A binder to this site on cyclic pyranopterin monophosphate synthase from Xanthomonadaceae has to meet two kinds of chemistry at once. An exposed strand edge offers backbone hydrogen bonds, while the helix beside it presents greasy side chains bordered by charged ones. All structures and binding effects described here are computed predictions, not measurements.

Target sequence: MSEEKAKYAVAASKTLTHLDPQGLPTMVDVSAKAVTARVAVAESRVRFPAAVAAQLRADALRSAKGGIVDTAVIAGTMAVKRTHELIPFCHPLPIDGCRFAIDWASPQVLRIECTVRTVHRTGVEMEALTGASIAALTVYDMCKALSHAMTIGPVRLLGKRGGKRDVGSAA

The starting binder, an 81-residue miniprotein: GRYVFDFPLPHDEEAFQFNLAKFLADRLKKAKDEGMSKEGRSSFFEIALRFLESNADDVKKNHPDLAKDAEELIKIVKELA

In silico complex, binder last:
């Protein structure tokens, strides 16, 4: 391994898991990892113009097209199951369940929390992030007749459990 | 309010799609009982029926134990529309 590749591997390795010893992209080898219960929690947010948010709160997140929350949860659930079809380094996983919690974080911000659980050798962080993201996109789609000034974000991992290192609160 | 949904997810695709359609049918019935208009309910009806009908031949072939329940659920969804 050259000194230049070694420098890049050291500088990049703090935050990257898909590199071989030469610093090149590779699939993570999980064959030595234990099969454990694994949980990840992610969130997304949708910010609305004030008048739109007030209307949505008054209507309890129901629209002329139906229940915004129910539709977002269905889309998010399908996205959790399909993550491996969208994210190239994600392997198919036997997902055991997912949970959505949706509430107003502020008068203009709807918060979507997605929790994913499995029993397997690899974590479900990407599945949780994908579920939260697609649920947010579905909220946007259901509400776009009211405004195109909505913003999705941030999308972030809140926590994970059952791997080599737990991150944040995944309870 | 806070809305919470927790789903056990069957690994088998046909069982997953059936359970999701059943959840949607239950939400459709609840919406109808609570007075949501036909227009407001129509997206739930369309989604649930799409899952059931697009999956029906595969359920009949691969899960004969669910085939009768799937046919009955299609009838219920159509009656709720």
């Amino acid at each position: 391994m050259s000194e230049e590749k070694a420098k890049y591997a050291v500088a990049a390795s703090k935050t990257l898991t898909h590199l071989d010893p030469q610093g090149l992209p590779t699939m993570v080898d999980v064959s030595a990892k234990a099969v454990t219960a694994r949980v990840a929690v992610a969130e997304s947010r949708v910010r609305f113009p004030a008048a739109v948010a007030a209307q949505l709160r008054a209507d309890a997140l129901r629209s002329a097209k139906g229940g915004i929350v129910d539709t977002a949860v269905i889309a998010g659930t399908m996205a959790v199951k399909r993550t491996h079809e969208l994210i190239p380094f994600c392997h198919p996983l036997p997902i055991d369940g997912c949970r959505f919690a949706i509430d107003w974080a502020s008068p203009q911000v709807l918060r979507i929390e997605c929790t994913v659980r499995t029993v397997h050798r690899t974590g479900v962080e990407m599945e949780a992030l994908t579920g939260a993201s697609i649920a947010a996109l579905t909220v946007y789609d259901m509400c776009k007749a009211l405004s195109h000034a909505m913003t999705i974000g941030p999308v972030r991992l809140l926590g994970k459990r059952g791997g080599k290192r737990d991150v944040g609160s995944a309870a | 309010g806070r809305y919470v949904f927790d789903f056990p997810l069957p690994h088998d695709e046909e069982a997953f799609q059936f359970n999701l359609a059943k959840f949607l049918a239950d939400r459709l019935k609840k919406a109808k009982d609570e007075g949501m208009s036909k227009e407001g309910r129509s997206s739930f009806f369309e989604i649930a029926l799409r899952f059931l009908e697009s999956n029906a031949d595969d359920v009949k072939k691969n899960h004969p134990d669910l085939a009768k329940d799937a046919e009955e659920l299609i009838k219920i969804v159509k009656e709720l529309a």

The binder lays its first strand along the target's strand edge and rests its first two helices on the target's helix and a neighboring loop.

## Mutant 1: position 13

Glutamate 13 to proline replaces a residue in the binder's first helix that forms a salt bridge with the target's Arg82. With this mutation, the complex is predicted to be less stable. Pro13 makes no lasting contact, and the binder's Pro10 loses its backbone hydrogen bond to the target's Lys81. Proline may disturb the adjoining loop, which could matter more than the lost charge.

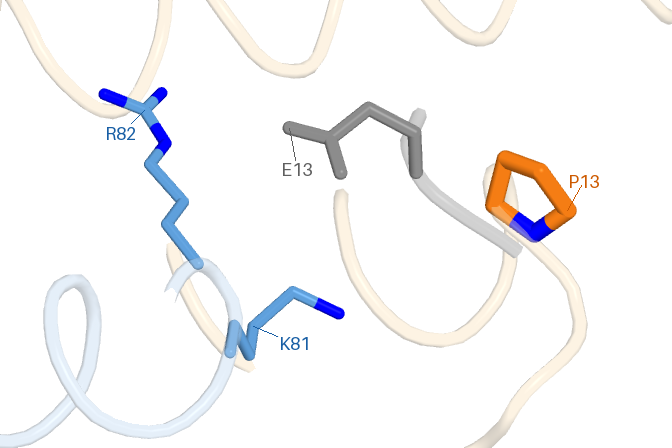
Glutamate 13 to proline near the target's Lys81 and Arg82, with the old side chain gray, the new one orange and target residues blue. Dashes in these pictures mark polar contacts in a single prediction; the text goes by what most predictions agree on, which may be fewer bonds.

## Mutant 2: positions 7, 24 and 36

The mutations are phenylalanine 7 to valine, leucine 24 to phenylalanine and methionine 36 to lysine. The original residues touch the target's Val73 and Cys98 (from the strand), Ile74 (from the first helix) and Arg62 (from a loop), respectively. This mutant is predicted to bind far less favorably than the best design so far. Val7 keeps only its backbone bond to Cys98, Phe24 still meets Ile74, and Lys36 hardly reaches Arg62. Lost packing and repulsion between positive charges may both contribute.

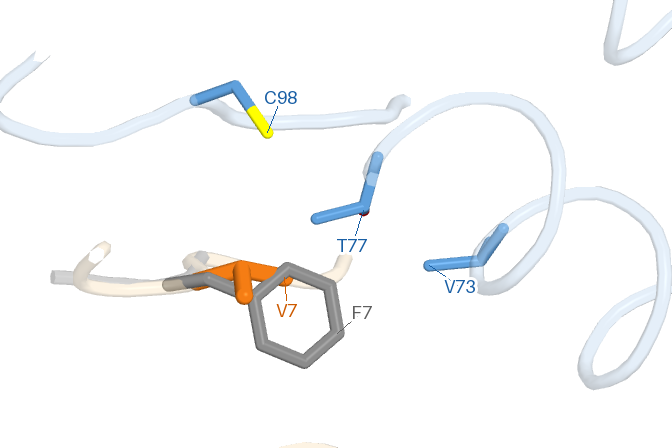
Phenylalanine 7 to valine, with the target's Val73, Thr77 and Cys98.

## Mutant 3: positions 2, 11 and 36

Arginine 2 to isoleucine, histidine 11 to arginine and methionine 36 to glutamate all fall in binder loops. On the target, Arg2 pairs with Asp103, His11 touches Pro94 and hydrogen-bonds to Asp96, and Met36 lies against Arg62. Together the mutations are expected to weaken binding greatly. Ile2 loses the salt bridge, but Arg11 gains one with Asp96 and Glu36 with Arg62. The contacts do not explain so large a drop, though exposed salt bridges often add little because water competes for the charges.

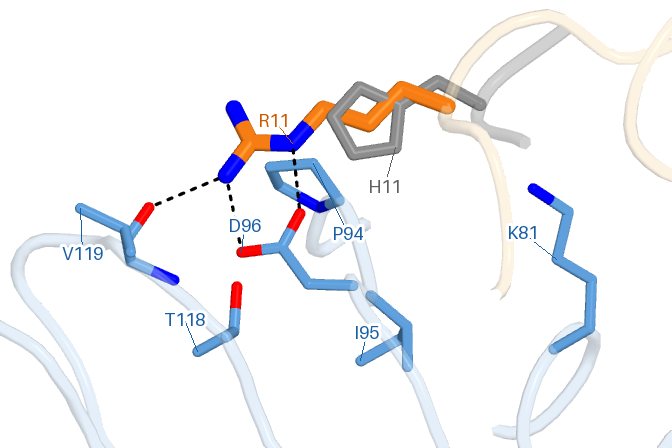
Histidine 11 to arginine, with the target's Pro94, Asp96 and Val119.

## Mutant 4: position 1

Glycine 1 to tyrosine enlarges the binder's first residue, which only grazes the target's Ile102 and Asp103. The predicted effect on binding is neutral. Tyr1 merely brushes Asp103, so the ring apparently finds no pocket. The binder's Arg2 loses its salt bridge to Asp103 at no evident cost.

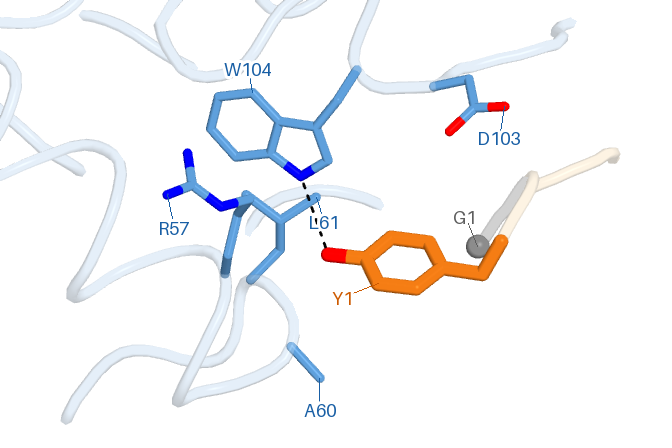
Glycine 1 to tyrosine, with the target's Leu61, Asp103 and Trp104.

## Mutant 5: position 11

Histidine 11 to aspartate changes the loop residue that contacts the target's Pro94 and Asp96. It seems to leave predicted affinity intact. Asp11 stays against Pro94 and trades the Asp96 hydrogen bond for a backbone bond to the target's Lys81, suggesting that the original bond is dispensable.

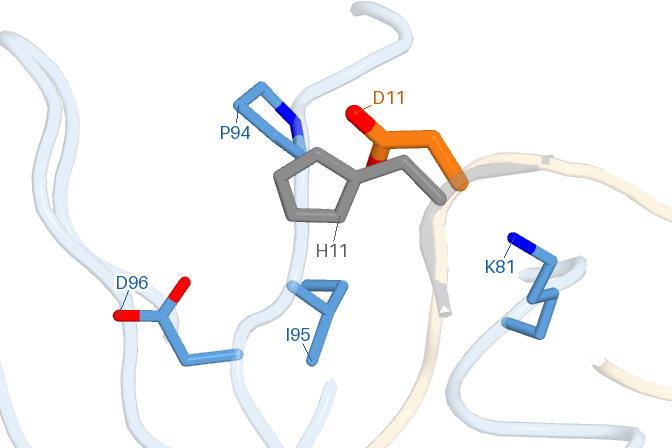
Histidine 11 to aspartate, with the target's Lys81, Pro94 and Asp96.

## Mutant 6: positions 1, 24 and 39

This mutant combines glycine 1 to glutamate, leucine 24 to arginine and glutamate 39 to isoleucine. Leu24 rests on the target's Ile74, while Gly1 skims its strand and Glu39, in the second helix, skims its Ala64 and Lys65. For modelled binding, the combination is harmful. Glu1 stays peripheral, Arg24 still touches Ile74, and Ile39 has no stable contact. The binder's second helix loses contacts with the target's Gly66, Gly67 and Met78. A charge beside greasy Ile74 is one plausible cause.

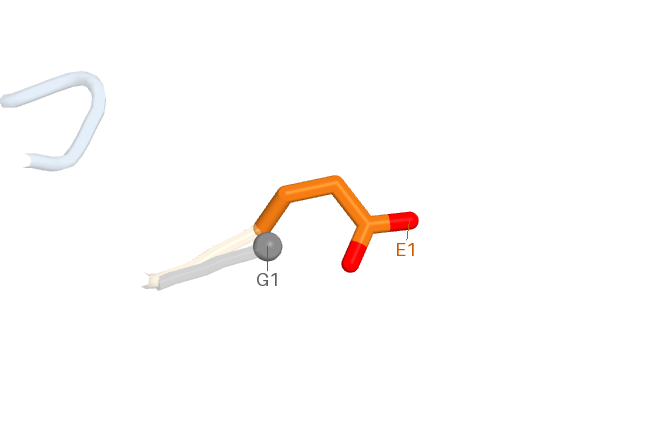
Glycine 1 to glutamate, with no target residue near enough to draw.

## Mutant 7: positions 11 and 23

Histidine 11 to arginine comes with phenylalanine 23 to isoleucine. His11 contacts the target's Pro94 and Asp96, and Phe23, in the first helix, covers its Ile74. With both mutations, the complex is predicted to be much less stable. Arg11 again pairs with Asp96, while Ile23 loses contact with the target. Uncovering Ile74 may be costly, but Arg11 now appears in two much poorer mutants and is also suspect.

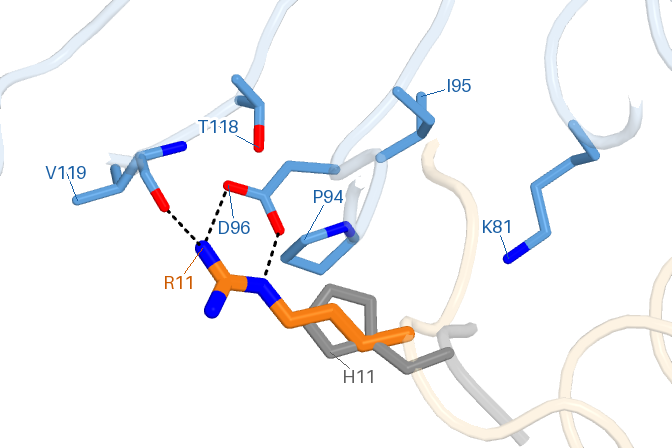
Histidine 11 to arginine, with the target's Lys81, Pro94 and Asp96.

## Mutant 8: positions 13 and 44

Glutamate 13 to aspartate shortens the partner of the target's Arg82. Phenylalanine 44 to leucine shrinks a second-helix residue that lies on the target's Gly67 and Asp70. This mutant is computed to bind about as favorably as the best design so far. Asp13 loses the salt bridge, and Leu44 retains only Asp70. Neither bridge nor ring looks essential, which suggests that proline's earlier cost came from the backbone.

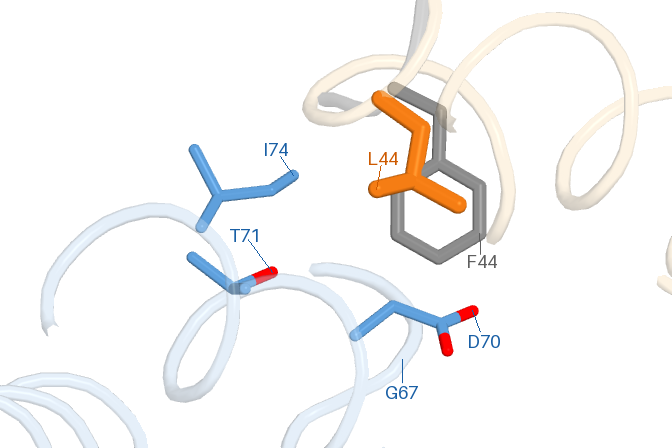
Phenylalanine 44 to leucine, with the target's Gly67 and Asp70.

## Mutant 9: positions 40 and 51

Glycine 40 to alanine and phenylalanine 51 to serine both lie in the binder's second helix. Gly40 makes a backbone hydrogen bond to the target's Gly66, and Phe51 touches its Met78. The pair is expected to weaken binding. Ala40 preserves the bond, whereas small, polar Ser51 no longer reaches the target. Lost hydrophobic contact is the likelier cause, although neither mutation is tested alone.

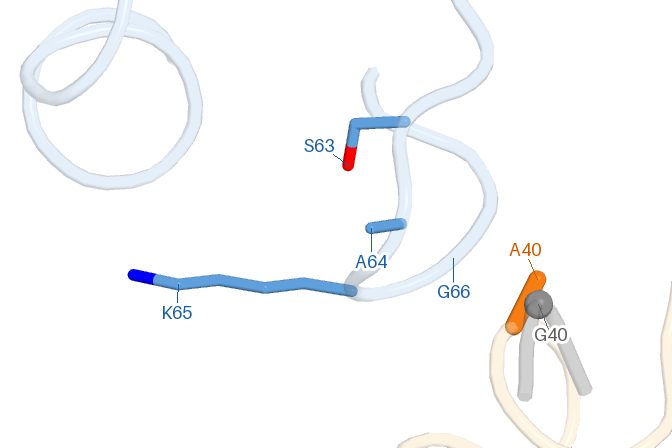
Glycine 40 to alanine, with the target's Lys65 and Gly66.

## Mutant 10: positions 5 and 44

Phenylalanine 5 to tyrosine alters a strand residue that sits on the target's Val69 and Val73. Phenylalanine 44 to isoleucine alters the contact with its Gly67 and Asp70. The computed effect on binding is neutral. Tyr5 keeps its packing and adds a hydrogen bond to Asp70, while Ile44 touches only lightly. The new bond may simply replace one to water, or offset the looser fit.

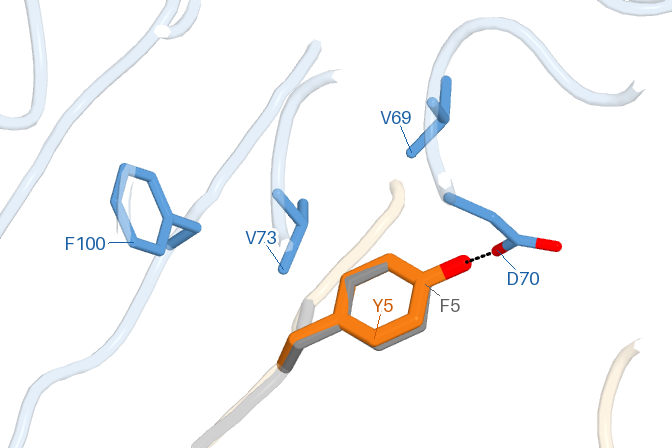
Phenylalanine 5 to tyrosine, with the target's Val69, Asp70 and Val73.

## Mutant 11: positions 16 and 39

The mutations are phenylalanine 16 to isoleucine and glutamate 39 to aspartate. Phe16, in the first helix, spans the target's Thr77 and Lys81, and Glu39 grazes its Ala64 and Lys65. The two changes seem to diminish predicted affinity sharply. Ile16 loses Thr77, the binder's Pro10 loses its bond to Lys81, and Asp39 remains marginal. The broad ring at 16 is probably the greater loss.

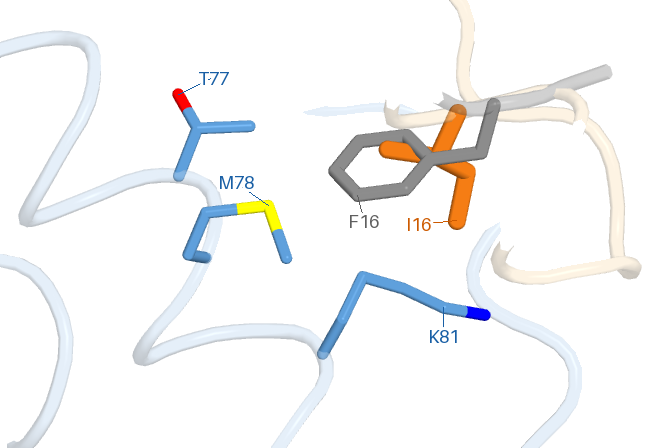
Phenylalanine 16 to isoleucine, with the target's Thr77, Met78 and Lys81.

## Mutant 12: positions 3 and 44

Tyrosine 3 to tryptophan joins phenylalanine 44 to leucine. Tyr3, on the strand, nestles among the target's Leu61, Val69 and Ile102 and hydrogen-bonds to the Ala60 backbone. Phe44 meets its Gly67 and Asp70. For modelled binding, the pair is beneficial, and both mutations are carried forward. Trp3 keeps those hydrophobic neighbors and exchanges the Ala60 bond for packing, while Leu44 touches only Asp70. Since Leu44 appeared in a neutral mutant, the larger ring filling this pocket is the probable source of the gain.

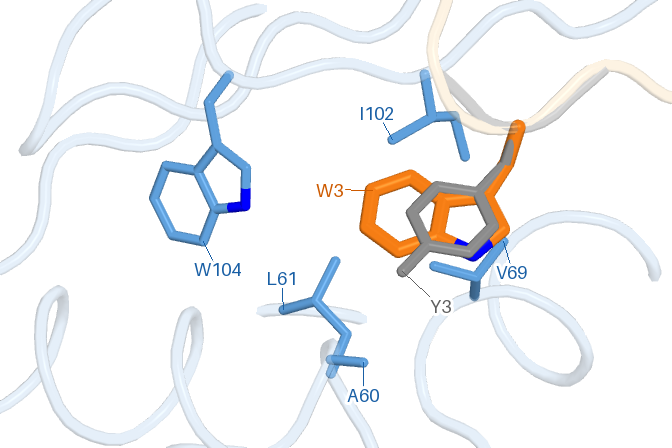
Tyrosine 3 to tryptophan, with the target's Ala60, Leu61, Val69 and Ile102.

## Mutant 13: positions 4, 7 and 44

The mutations are valine 4 to alanine, phenylalanine 7 to leucine and leucine 44 to isoleucine. On the target, the strand's Val4 touches Arg99 and Ala101, Phe7 touches Val73 and Cys98, and Leu44 touches Asp70. With all three, the complex is predicted to be more stable, and they are kept. Ala4 makes little contact, Leu7 retains just the backbone bond to Cys98, and Ile44 shifts to Gly67. The binder's Leu9 and Leu20 gain contact with the target's Ile95 and Ile74, respectively. The interface may settle better overall, but no single mutation can be credited.

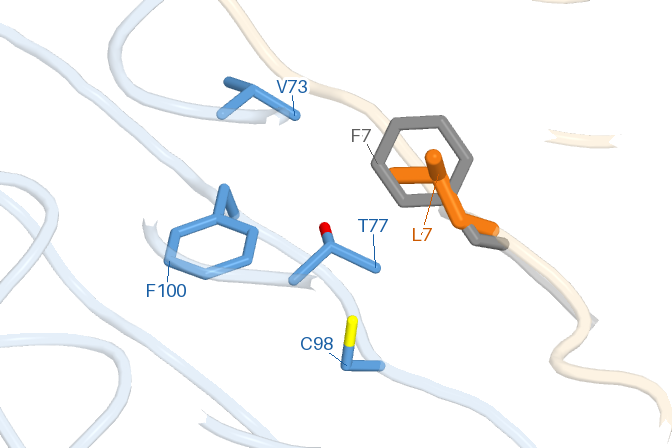
Phenylalanine 7 to leucine, with the target's Val73, Thr77 and Cys98.

## Mutant 14: position 9

Leucine 9 to valine trims a loop residue lodged among the target's Thr77, Ile95, Gly97 and Cys98. This mutant is predicted to bind more favorably than the best design so far and replaces it. Val9 contacts Lys81, Ile95 and Gly97 and keeps its backbone bond to Asp96. The binder's Leu7 now reaches Thr77, and its Phe16 and Leu20 reach the target's Met78, although His11 lets go of Pro94 and Asp96. The shorter side chain probably lets its neighbors close in.

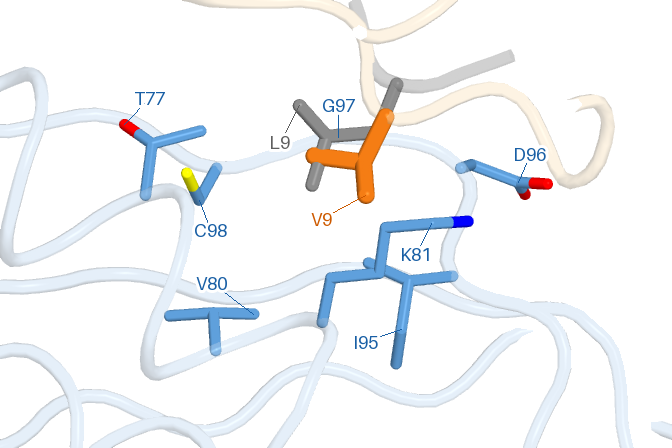
Leucine 9 to valine, with the target's Thr77, Lys81, Ile95 and Gly97.

## Mutant 15: positions 9, 16 and 34

This mutant combines valine 9 to alanine, phenylalanine 16 to methionine and glutamate 34 to tyrosine. On the target, Val9 contacts Lys81, Ile95 and Gly97, Phe16 covers Thr77, Met78 and Lys81, and Glu34, in the first helix, pairs with Arg62. The set is expected to weaken binding greatly. The binder cannot be placed reliably, so its new contacts are unknown. Changing both hydrophobic residues around Lys81 may remove an anchor.

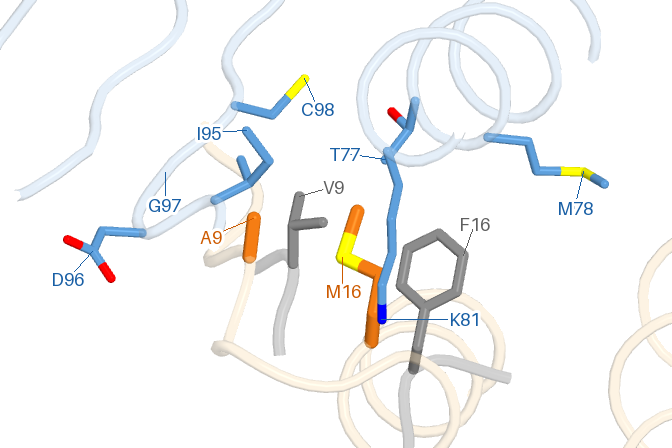
Valine 9 to alanine and phenylalanine 16 to methionine, with the target's Thr77, Met78, Lys81 and Ile95.

## What the predictions favor

The best design overall is mutant 14, which carries Trp3, Ala4, Leu7, Val9 and Ile44. It has a confidently modelled interface and is predicted to bind far better than the starting design.

Final sequence: GRWAFDLPVPHDEEAFQFNLAKFLADRLKKAKDEGMSKEGRSSIFEIALRFLESNADDVKKNHPDLAKDAEELIKIVKELA

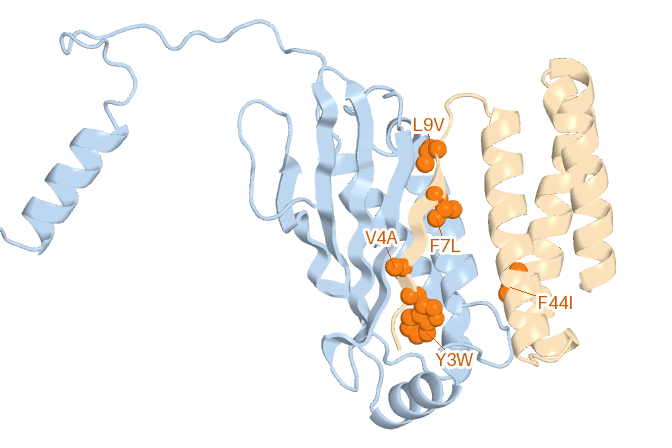
The final complex, with the target pale blue, the binder pale orange and side chains that differ from the start as orange spheres.

The predictions favor a binder whose positions 3, 5, 7 and 9 pair through the backbone with the target's Ile102, Phe100, Cys98 and Asp96. Their side chains should be graded in size: a large aromatic at 3, phenylalanine or tyrosine at 5, leucine at 7 and valine at 9. The target's Ile74, Thr77 and Met78 appear to want hydrophobic cover from the binder's Phe16, Leu20, Phe23, Leu24 and Phe51. Binder positions 1 and 44 are more forgiving, and added salt bridges bring no evident gain.

Proline at 13 is best avoided. On evidence from combined mutations only, so are arginine at 11, a charge at 24 or 36, valine at 7, alanine at 9 and loss of the rings at 16, 23 or 51.